The surface this nanobody covers on its target, a structural head protein, takes in several strands, a stretch of helix and the loops around them. It mixes nonpolar side chains with lysines and asparagines.

Target sequence: MNSLAYKTTVVFGKTYRVTGNKAFISILDSRGNICFELNIAEKKACQPCNNFRRYCSGIGIAPGDLIKKILNSVN

Starting nanobody: QVQLVESGGGMVQPGGSLRLSCAASGFTLSDYIMSWVRRAPGKGPEWVSTILPSGSIKSYAESVEGRFTISRDNAKNTLYLQMNSLKPEDTALYYCAKIGLGDGGTVTEYWGQGTQVTVSS

A model of the two together, with the target as the first chain:
């Protein structure tokens, strides 16, 4: 079965989905756009996407700090 | 200073079970992505399992799924790997790893010294 399990969380009023599939951890926004993706097996991260970085800049938070907050809040 | 100390390894027959522990100090384990990685003799590192900070998302390499379970005890600041139905191909030095995310998405990684698991008849 190839279904992805995910959990959602709300941070600063926005909904995010967090998935873990094999070695990949992904954060998606409510529209399904990838905000951040990490391949733990290869120790490679995609840089946060431009829209996510722009949003972070607009609210005065570093992208890494928002990623941490999202990962800590998902249940 | 950050320390990760793995323990619980040993010699076991095929089909047996072991529970690995990783005692963390110098940081709060539940604030970080934590992984188990193993290195078989003469091979490079192989990812085994990951647990997210909340603990609600766990993932496993296909070769261990259904047999291994990652967990943690936040009060003891300790990560665990329960290994059941062990096979000879599980023989390796097992490390726990702390995955750090820096500003700009930089990924850092800190390993302990490892604990040896040997599965042989």
């Amino acid at each position: 079965m190839n279904s992805l399990a995910y959990k959602t969380t709300v941070v600063f009023g926005k909904t995010y989905r967090v998935t873990g599939n094999k070695a990949f951890i992904s954060i998606l926004d409510s529209r399904g756009n990838i905000c951040f993706e990490l391949n733990i097996a290869e120790k490679k991260a995609c840089q946060p996407c431009n829209n996510f970085r722009r949003y972070c800049s607009g609210i005065g938070i570093a992208p890494g700090d928002l990623i941490k907050k999202i990962l800590n809040s998902v249940n | 200073q950050v320390q990760l100390v793995e323990s619980g390894g040993g010699m076991v027959q095929p089909g047996g079970s072991l529970r690995l522990s990783c005692a963390a100090s110098g940081f709060t384990l539940s604030d970080y992505i934590m992984s188990w990685v193993r290195r078989a003799p003469g091979k490079g590192p192989e990812w085994v399992s990951t647990i997210l900070p909340s603990g609600s998302i766990k993932s496993y390499a296909e070769s261990v799924e259904g047999r291994f379970t990652i967990s943690r005890d936040n009060a003891k600041n300790t990560l665990y790997l329960q290994m059941n139905s062990l096979k000879p191909e599980d023989t390796a030095l097992y490390y726990c790893a702390k995955i750090g995310l820096g500003d700009g998405g930089t990924v850092t990684e800190y390993w302990g010294q490892g604990t040896q698991v040997t599965v042989s008849s």

Every structure and binding effect here is predicted by computation, and none is measured in a laboratory. Residues are numbered sequentially along each chain, without an antibody numbering scheme, and belong to the nanobody unless marked as the target's. Each mutant is compared with the parent sequence, the best design so far. The starting nanobody has no reliable modelled position on the target.

## Positions 33, 54 and 99

Q: Which way does predicted affinity move with Ile33 to Tyr, Ser54 to Leu and Ile99 to Met, one in each binding loop (CDR)?

A: Downward. Neither parent nor mutant can be placed reliably, so no contact explains the decline.

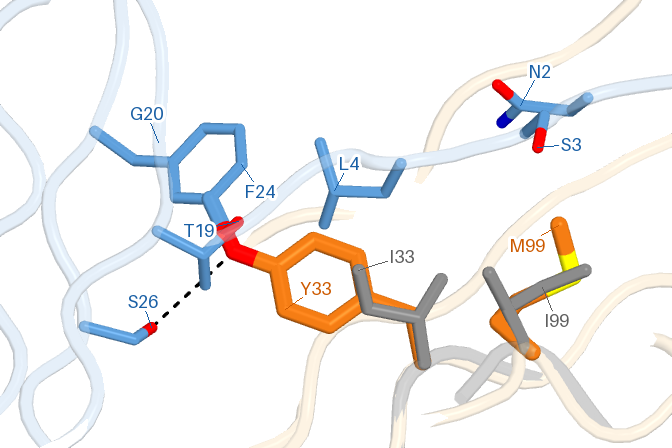
Ile33 to Tyr and Ile99 to Met near target Thr19, Gly20 and Phe24, with the parent overlaid on the mutant's pose, old side chains gray, new ones orange and target residues blue. The close-ups each come from a single predicted structure, whose polar contacts are dashed; the text goes by what most predictions agree on, which may be fewer bonds.

## Positions 31, 33 and 52

Q: Is it favourable to combine Asp31 to Gln and Ile33 to Asp in CDR1 with Leu52 to Trp in CDR2?

A: No, the prediction is unfavourable. The placement remains uncertain, and no single mutation can be blamed.

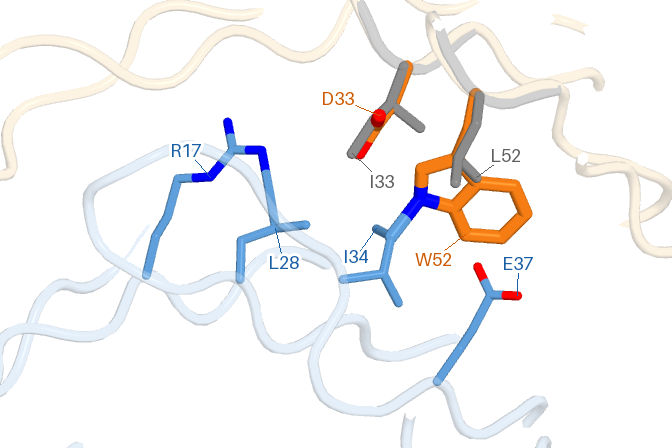
Leu52 to Trp and Ile33 to Asp near target Arg17, Leu28 and Ile34, with the parent overlaid on the mutant's pose.

## Leucine at 57

Q: Does binding go down after Ile57 to Leu in CDR2?

A: No, it is predicted to stay about level. The side chains are similar in size and greasiness, and neither gives a dependable pose.

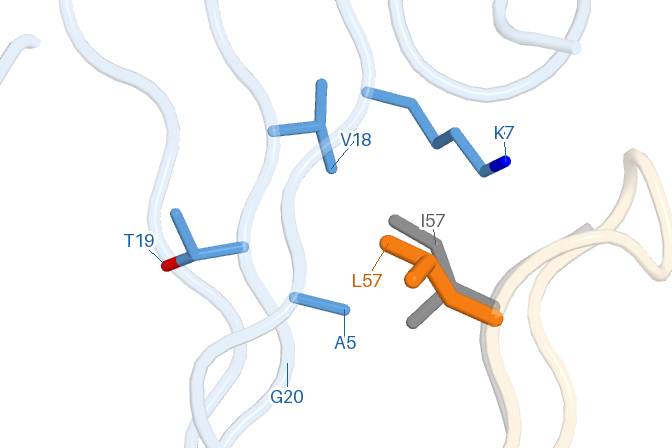
Ile57 to Leu near target Lys7 and Val18.

## Tryptophan at 104

Q: Should we expect Gly104 to Trp in CDR3 to boost binding?

A: No, expect little change. Even with a large aromatic ring added, the nanobody's position stays unresolved.

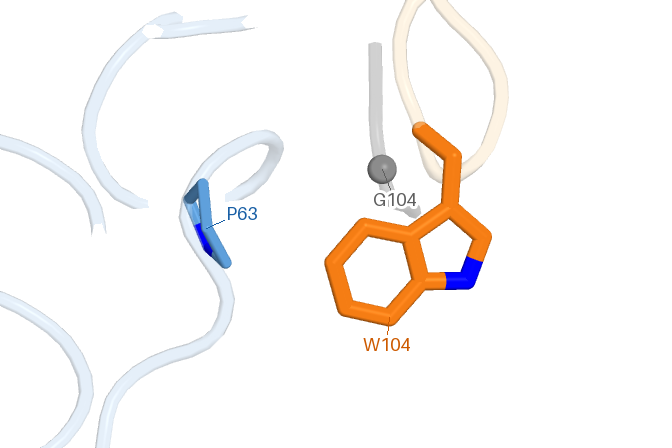
Gly104 to Trp near target Pro63.

## Aspartate at 57

Q: Where does Ile57 to Asp take the computed affinity?

A: Downward. Since leucine is tolerated, this position may prefer a nonpolar side chain to a charge, though there is no trustworthy pose to confirm it.

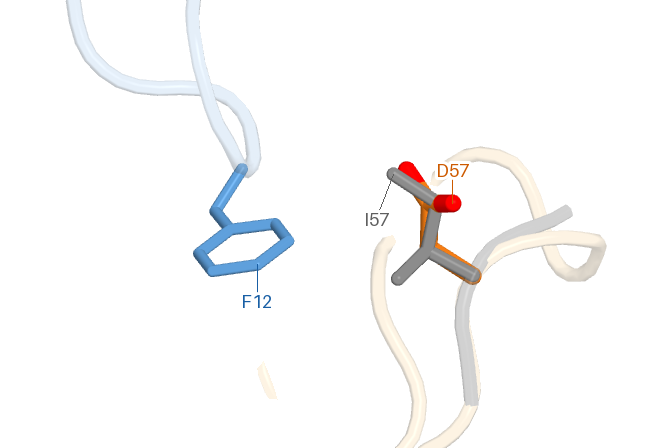
Ile57 to Asp near target Phe12, with the parent overlaid on the mutant's pose.

## Phenylalanine at 54

Q: Is Ser54 to Phe in CDR2 a favourable change?

A: It is predicted to be neutral. Trading a small hydroxyl for a ring still leaves the binding site uncertain.

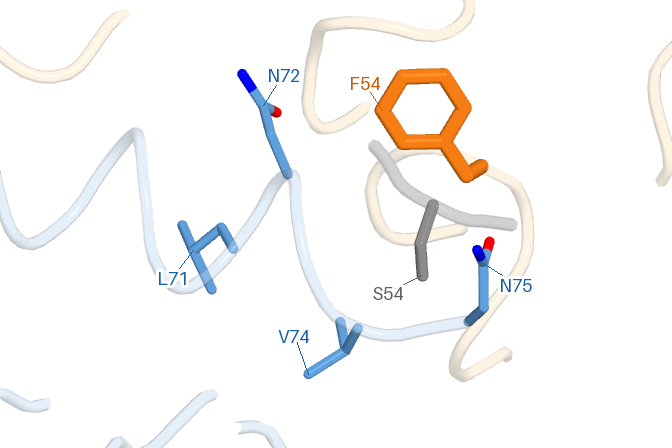
Ser54 to Phe near target Leu71, Asn72, Val74 and Asn75.

## Positions 59, 105 and 109

Q: Does binding fall with Ser59 to Tyr in CDR2, plus Gly105 to Trp and Glu109 to Asp in CDR3?

A: Yes, predicted binding falls. Without a credible pose we cannot say why, and the starting nanobody remains the parent sequence.

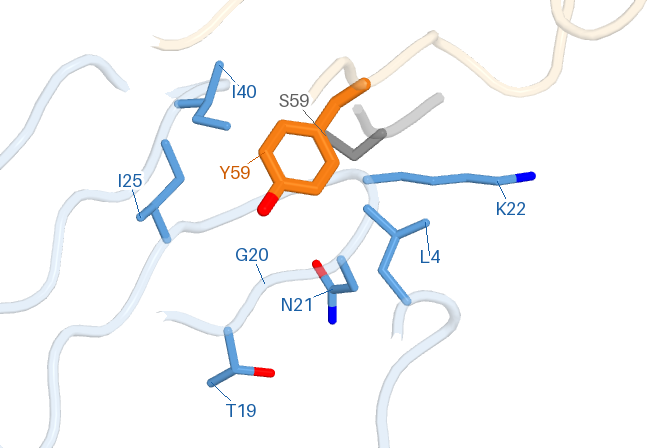
Ser59 to Tyr near target Gly20, Asn21 and Lys22.

## Tryptophan at 50

Q: Should we expect a boost from Thr50 to Trp in CDR2?

A: Yes, a large boost is predicted, and the nanobody now takes a well-defined position. Trp50 lies against target Gly20, Ala23, Ile25 and Ile40, and hydrogen-bonds to the backbone of target Lys22.

The small glycine and alanine probably leave room for the broad ring, while the isoleucines offer nonpolar surface to bury. Tryptophan also carries a ring NH, so one side chain can both pack and donate a hydrogen bond. This mutant becomes the parent sequence.

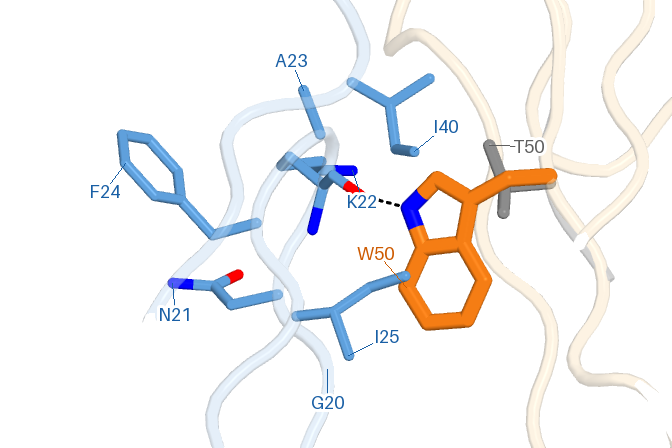
Thr50 to Trp among target Gly20, Lys22, Ala23, Ile25 and Ile40.

## Positions 31, 102 and 104

Q: Which way does predicted affinity move with Asp31 to His in CDR1, plus Gly102 to Ser and Gly104 to Arg in CDR3?

A: Upward. The new residues make little contact: His31 grazes target Asn72 as aspartate does, while Ser102 and Arg104 just reach target Gly64. Of the glycines they replace, only Gly104 brushes the target, at its Gln47.

Their neighbours gain more. Leu101 now rests on target Lys68, and Asp103 meets target Ala62 and forms a backbone-to-backbone hydrogen bond with target Gly64. Replacing flexible glycines may help shape the loop, although the mutations are not separated here. All three are carried forward.

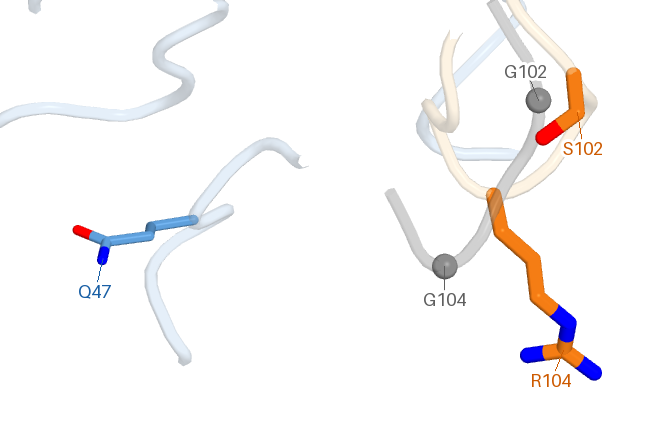
Gly104 to Arg and Gly102 to Ser with target Gln47.

## Positions 50, 102 and 105

Q: Are Trp50 to Thr, Ser102 to Gly and Gly105 to Leu favourable together?

A: No, the prediction is strongly unfavourable. Thr50 only skims target Ile25 and Ile40, losing the ring's packing and hydrogen bond, and nearby Leu52, Pro53 and Ser56 lose contacts too. Position 102 stays marginal, while Leu105 gains packing against target Phe36, Pro48, Gly64 and Ile67. The missing tryptophan is the likeliest cause.

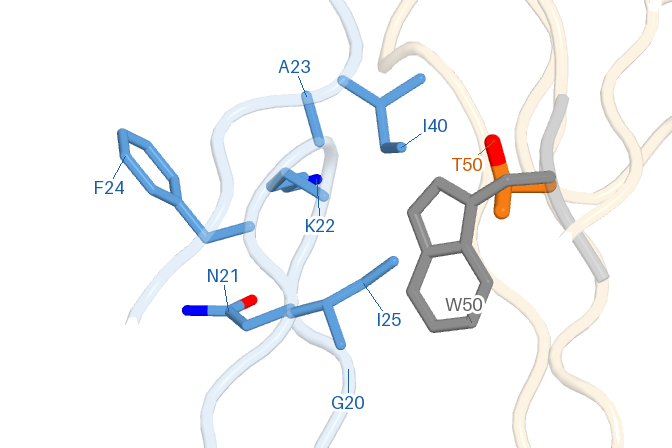
Trp50 to Thr among target Gly20, Ala23, Ile25 and Ile40.

## Positions 59, 103 and 107

Q: Does binding go down after Ser59 to Tyr, Asp103 to Leu and Val107 to Asp?

A: Yes, predicted binding drops sharply, and the pose becomes unreliable. In the parent, Ser59 hydrogen-bonds to the backbone of target Lys22, Asp103 pairs backbones with target Gly64, and Val107 lies against target Leu38 and Lys43.

Tyrosine may crowd its site, and Asp107 may put a charge against nonpolar surface. Any relief from removing Asp103's negative charge near target Asp65 is evidently not enough.

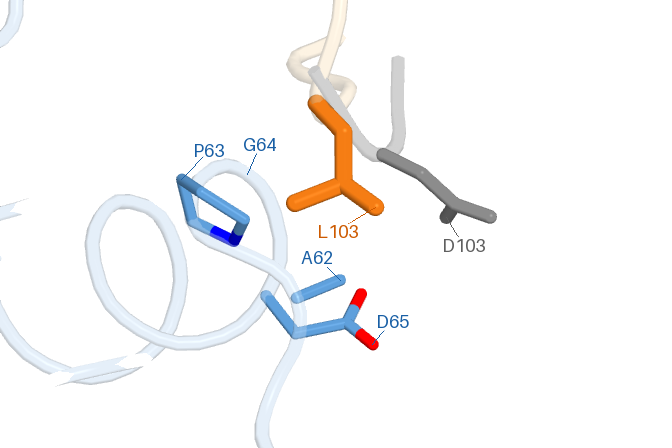
Asp103 to Leu near target Ala62, Gly64 and Asp65, with the mutant overlaid on the parent's pose.

## Isoleucine at 102

Q: Should we expect Ser102 to Ile to strengthen binding?

A: No, expect a decline. Serine brushes target Gly64, whereas isoleucine finds no lasting partner. Next door, Leu101 loses its packing with target Ile67 and its backbone hydrogen bond to target Lys68. Ile57 also leaves target Tyr6, though Ser56 gains a hydrogen bond to target Val74. A bulky, branched residue here may disturb the loop that presents Leu101.

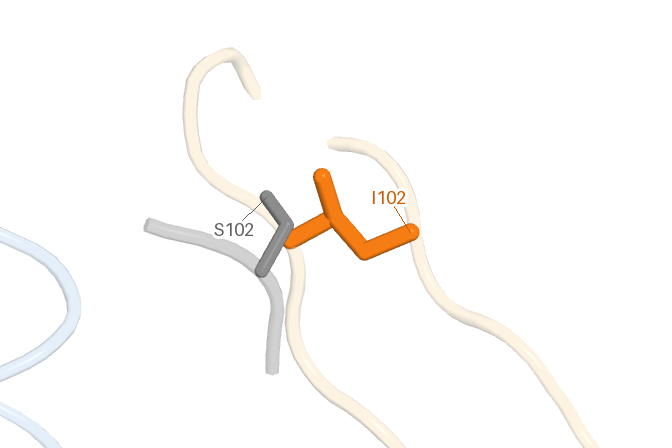
Ser102 to Ile, with no target residue close enough to be drawn.

## Aspartate at 31

Q: Where does computed affinity move with His31 to Asp?

A: Hardly anywhere. Either residue only grazes target Asn72, and the loss of Leu52's contact with target Ile25 and Ser56's with target Lys7 has no clear cost. This reversal suggests that the earlier triple mutant owes its gain to Ser102, Arg104 or both. The parent sequence keeps His31.

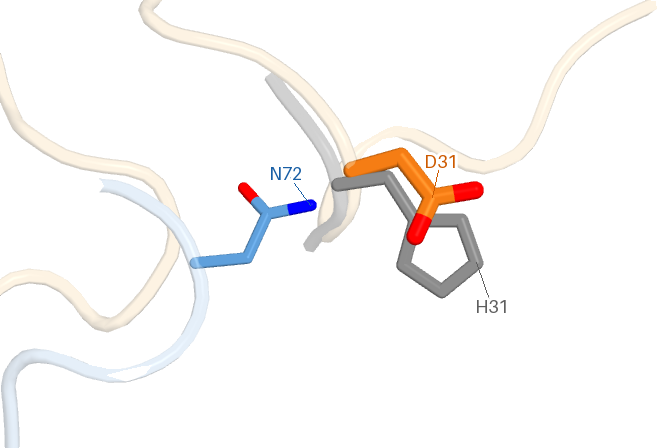
His31 to Asp beside target Asn72.

## Leucine at 105

Q: Is Gly105 to Leu favourable on its own?

A: Yes, it is predicted to be favourable. Glycine scarcely reaches target Phe36, Gly64 and Ile67, whereas leucine settles against the rings of target Phe36 and Pro48. Val107 also gains target Lys44, although Trp47 loses target Ile40 and Ile57 loses target Tyr6.

Covering those nonpolar rings plausibly supplies the gain, which the accompanying mutations at 50 and 102 apparently mask in the earlier combination. Leu105 joins the parent sequence.

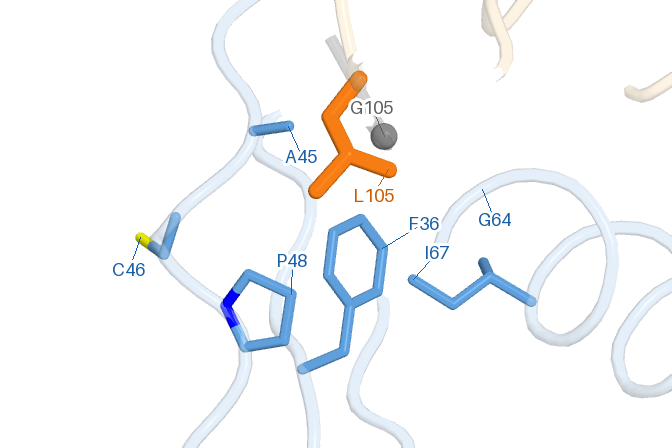
Gly105 to Leu beside target Phe36 and Pro48.

## Proline at 105

Q: Does binding fall after Leu105 to Pro?

A: No, modelled binding stays about level. Proline keeps target Phe36 and Pro48 and adds target Gly64 and Ile67. Meanwhile Val107 gains target Ala45, and Leu101 loses target Ile67. Either nonpolar side chain seems able to cover this patch, and the parent sequence retains leucine.

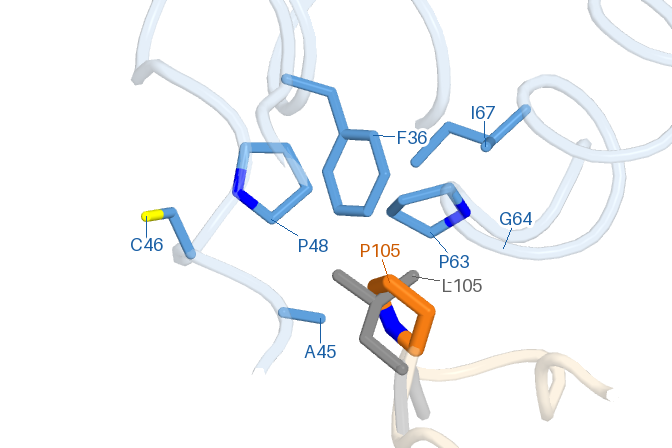
Leu105 to Pro among target Phe36, Pro48, Gly64 and Ile67.

## Positions 54, 101 and 103

Q: Should we expect a boost from Ser54 to Ile, Leu101 to Tyr and Asp103 to Asn?

A: No, expect a steep decline. Ile54 has no hydroxyl and loses serine's hydrogen bond to the backbone of target Val74. Tyr101 keeps target Ile67 and Lys68 but trades target Phe36 for Leu71, and its backbone no longer bonds to that lysine. Asn103 rests on target Ala62, without the backbone pairing to target Gly64. Each site loses a hydrogen bond, so all may share the blame.

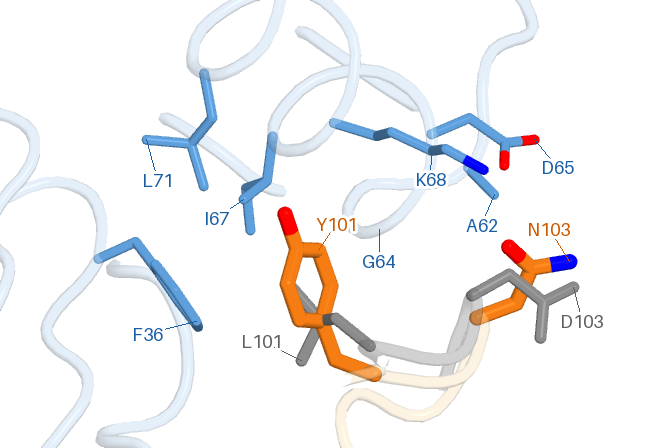
Leu101 to Tyr and Asp103 to Asn near target Phe36, Ala62, Gly64, Lys68 and Leu71.

## Positions 50, 105 and 109

Q: Which way does predicted affinity move with Trp50 to Thr, Leu105 to Tyr and Glu109 to Asp?

A: Far downward. Thr50 again gives up the ring's packing and hydrogen bond. Tyr105 lies against target Gln47 and Pro48, leaving target Phe36, while Asp109 preserves glutamate's salt bridge to target Lys43. The contacts point mainly to position 50, possibly with a contribution from 105.

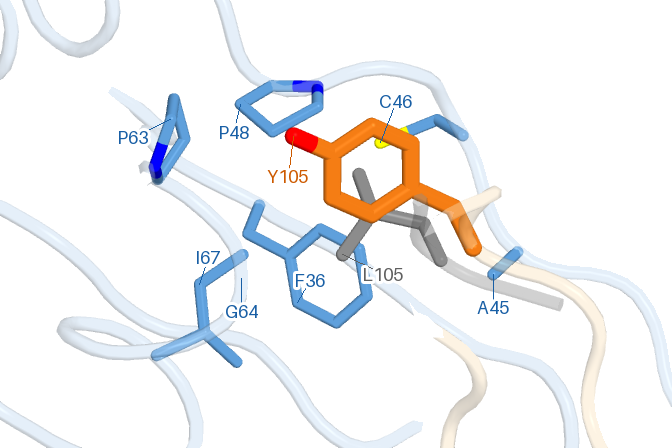
Leu105 to Tyr near target Phe36 and Pro48.

## Threonine at 54

Q: Is Ser54 to Thr a favourable change?

A: The prediction is neutral. Threonine retains a hydroxyl and the hydrogen bond to the backbone of target Val74. Both it and Ser56 add packing against that valine, with no clear benefit, so Ser54 stays.

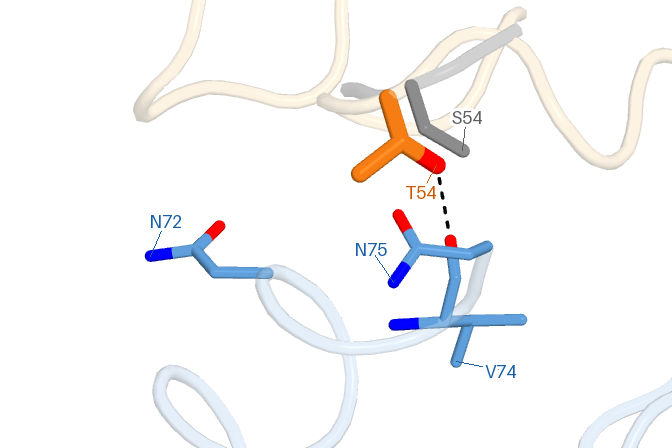
Ser54 to Thr beside target Asn72, Val74 and Asn75.

## Positions 50, 100 and 108

Q: Does binding go down after Trp50 to Thr, Gly100 to Asp and Thr108 to Ser?

A: Yes, predicted binding goes far down. Thr50 keeps only a faint touch on target Ile40. Leu52 and Pro53 lose target Val74 and Asn72 respectively, and Ser54 trades its hydrogen bond for packing. CDR3 positions 100 and 108 make no consistent contact before or after, so the tryptophan is again the main suspect, though effects on loop shape remain possible.

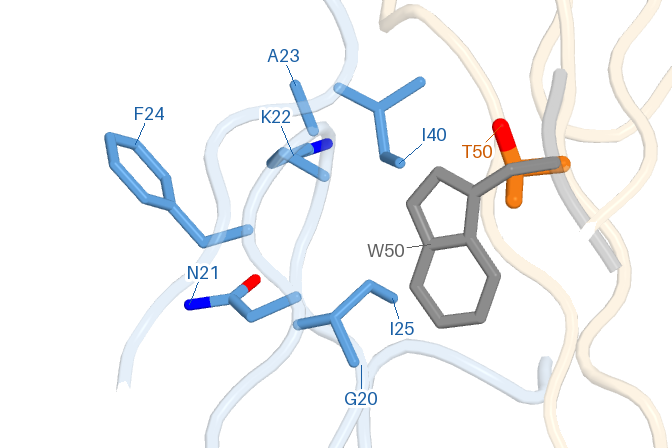
Trp50 to Thr among target Lys22, Ala23, Ile25 and Ile40.

## What this target wants

The best design is the Gly105 to Leu mutant that also carries Asp31 to His, Thr50 to Trp, Gly102 to Ser and Gly104 to Arg. It is predicted to bind far better than the start, with a confidently modelled interface.

Its sequence: QVQLVESGGGMVQPGGSLRLSCAASGFTLSHYIMSWVRRAPGKGPEWVSWILPSGSIKSYAESVEGRFTISRDNAKNTLYLQMNSLKPEDTALYYCAKIGLSDRLTVTEYWGQGTQVTVSS

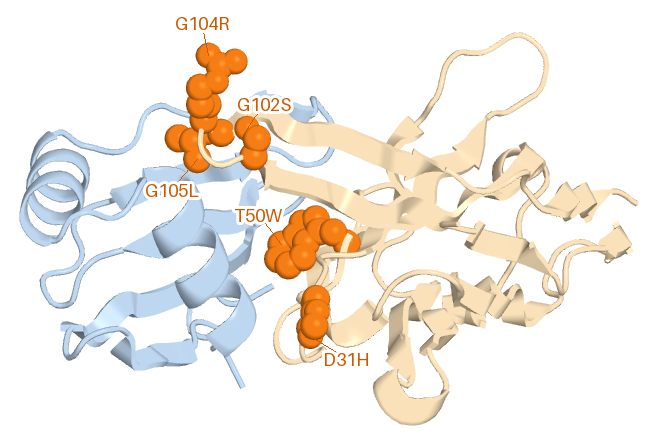
The whole final complex, with the target pale blue, the nanobody pale orange and side chains that differ from the start as orange spheres.

Above all, the predictions favour tryptophan at 50, spanning target Gly20, Ala23, Ile25 and Ile40 and bonding to the backbone of target Lys22. They also favour a moderately sized nonpolar residue at 105, leucine or proline, over target Phe36 and Pro48. Ser102 with Arg104 appears to help indirectly, through the shape of CDR3.

Other positions carry the modelled interface but are less well tested individually. Nonpolar Ile57, Leu101 and Val107 cover target Val18, Ile67 and Leu38 respectively. Small hydroxyl residues at 54 and 59 bond to the target's backbone, and Asp103 pairs backbones with target Gly64. Acidic Glu65 and Glu109 form salt bridges with target Lys22 and Lys43.

The predictions argue against threonine at 50, aspartate at 57 and isoleucine at 102, and against combinations that sacrifice the hydrogen bonds to the target's backbone.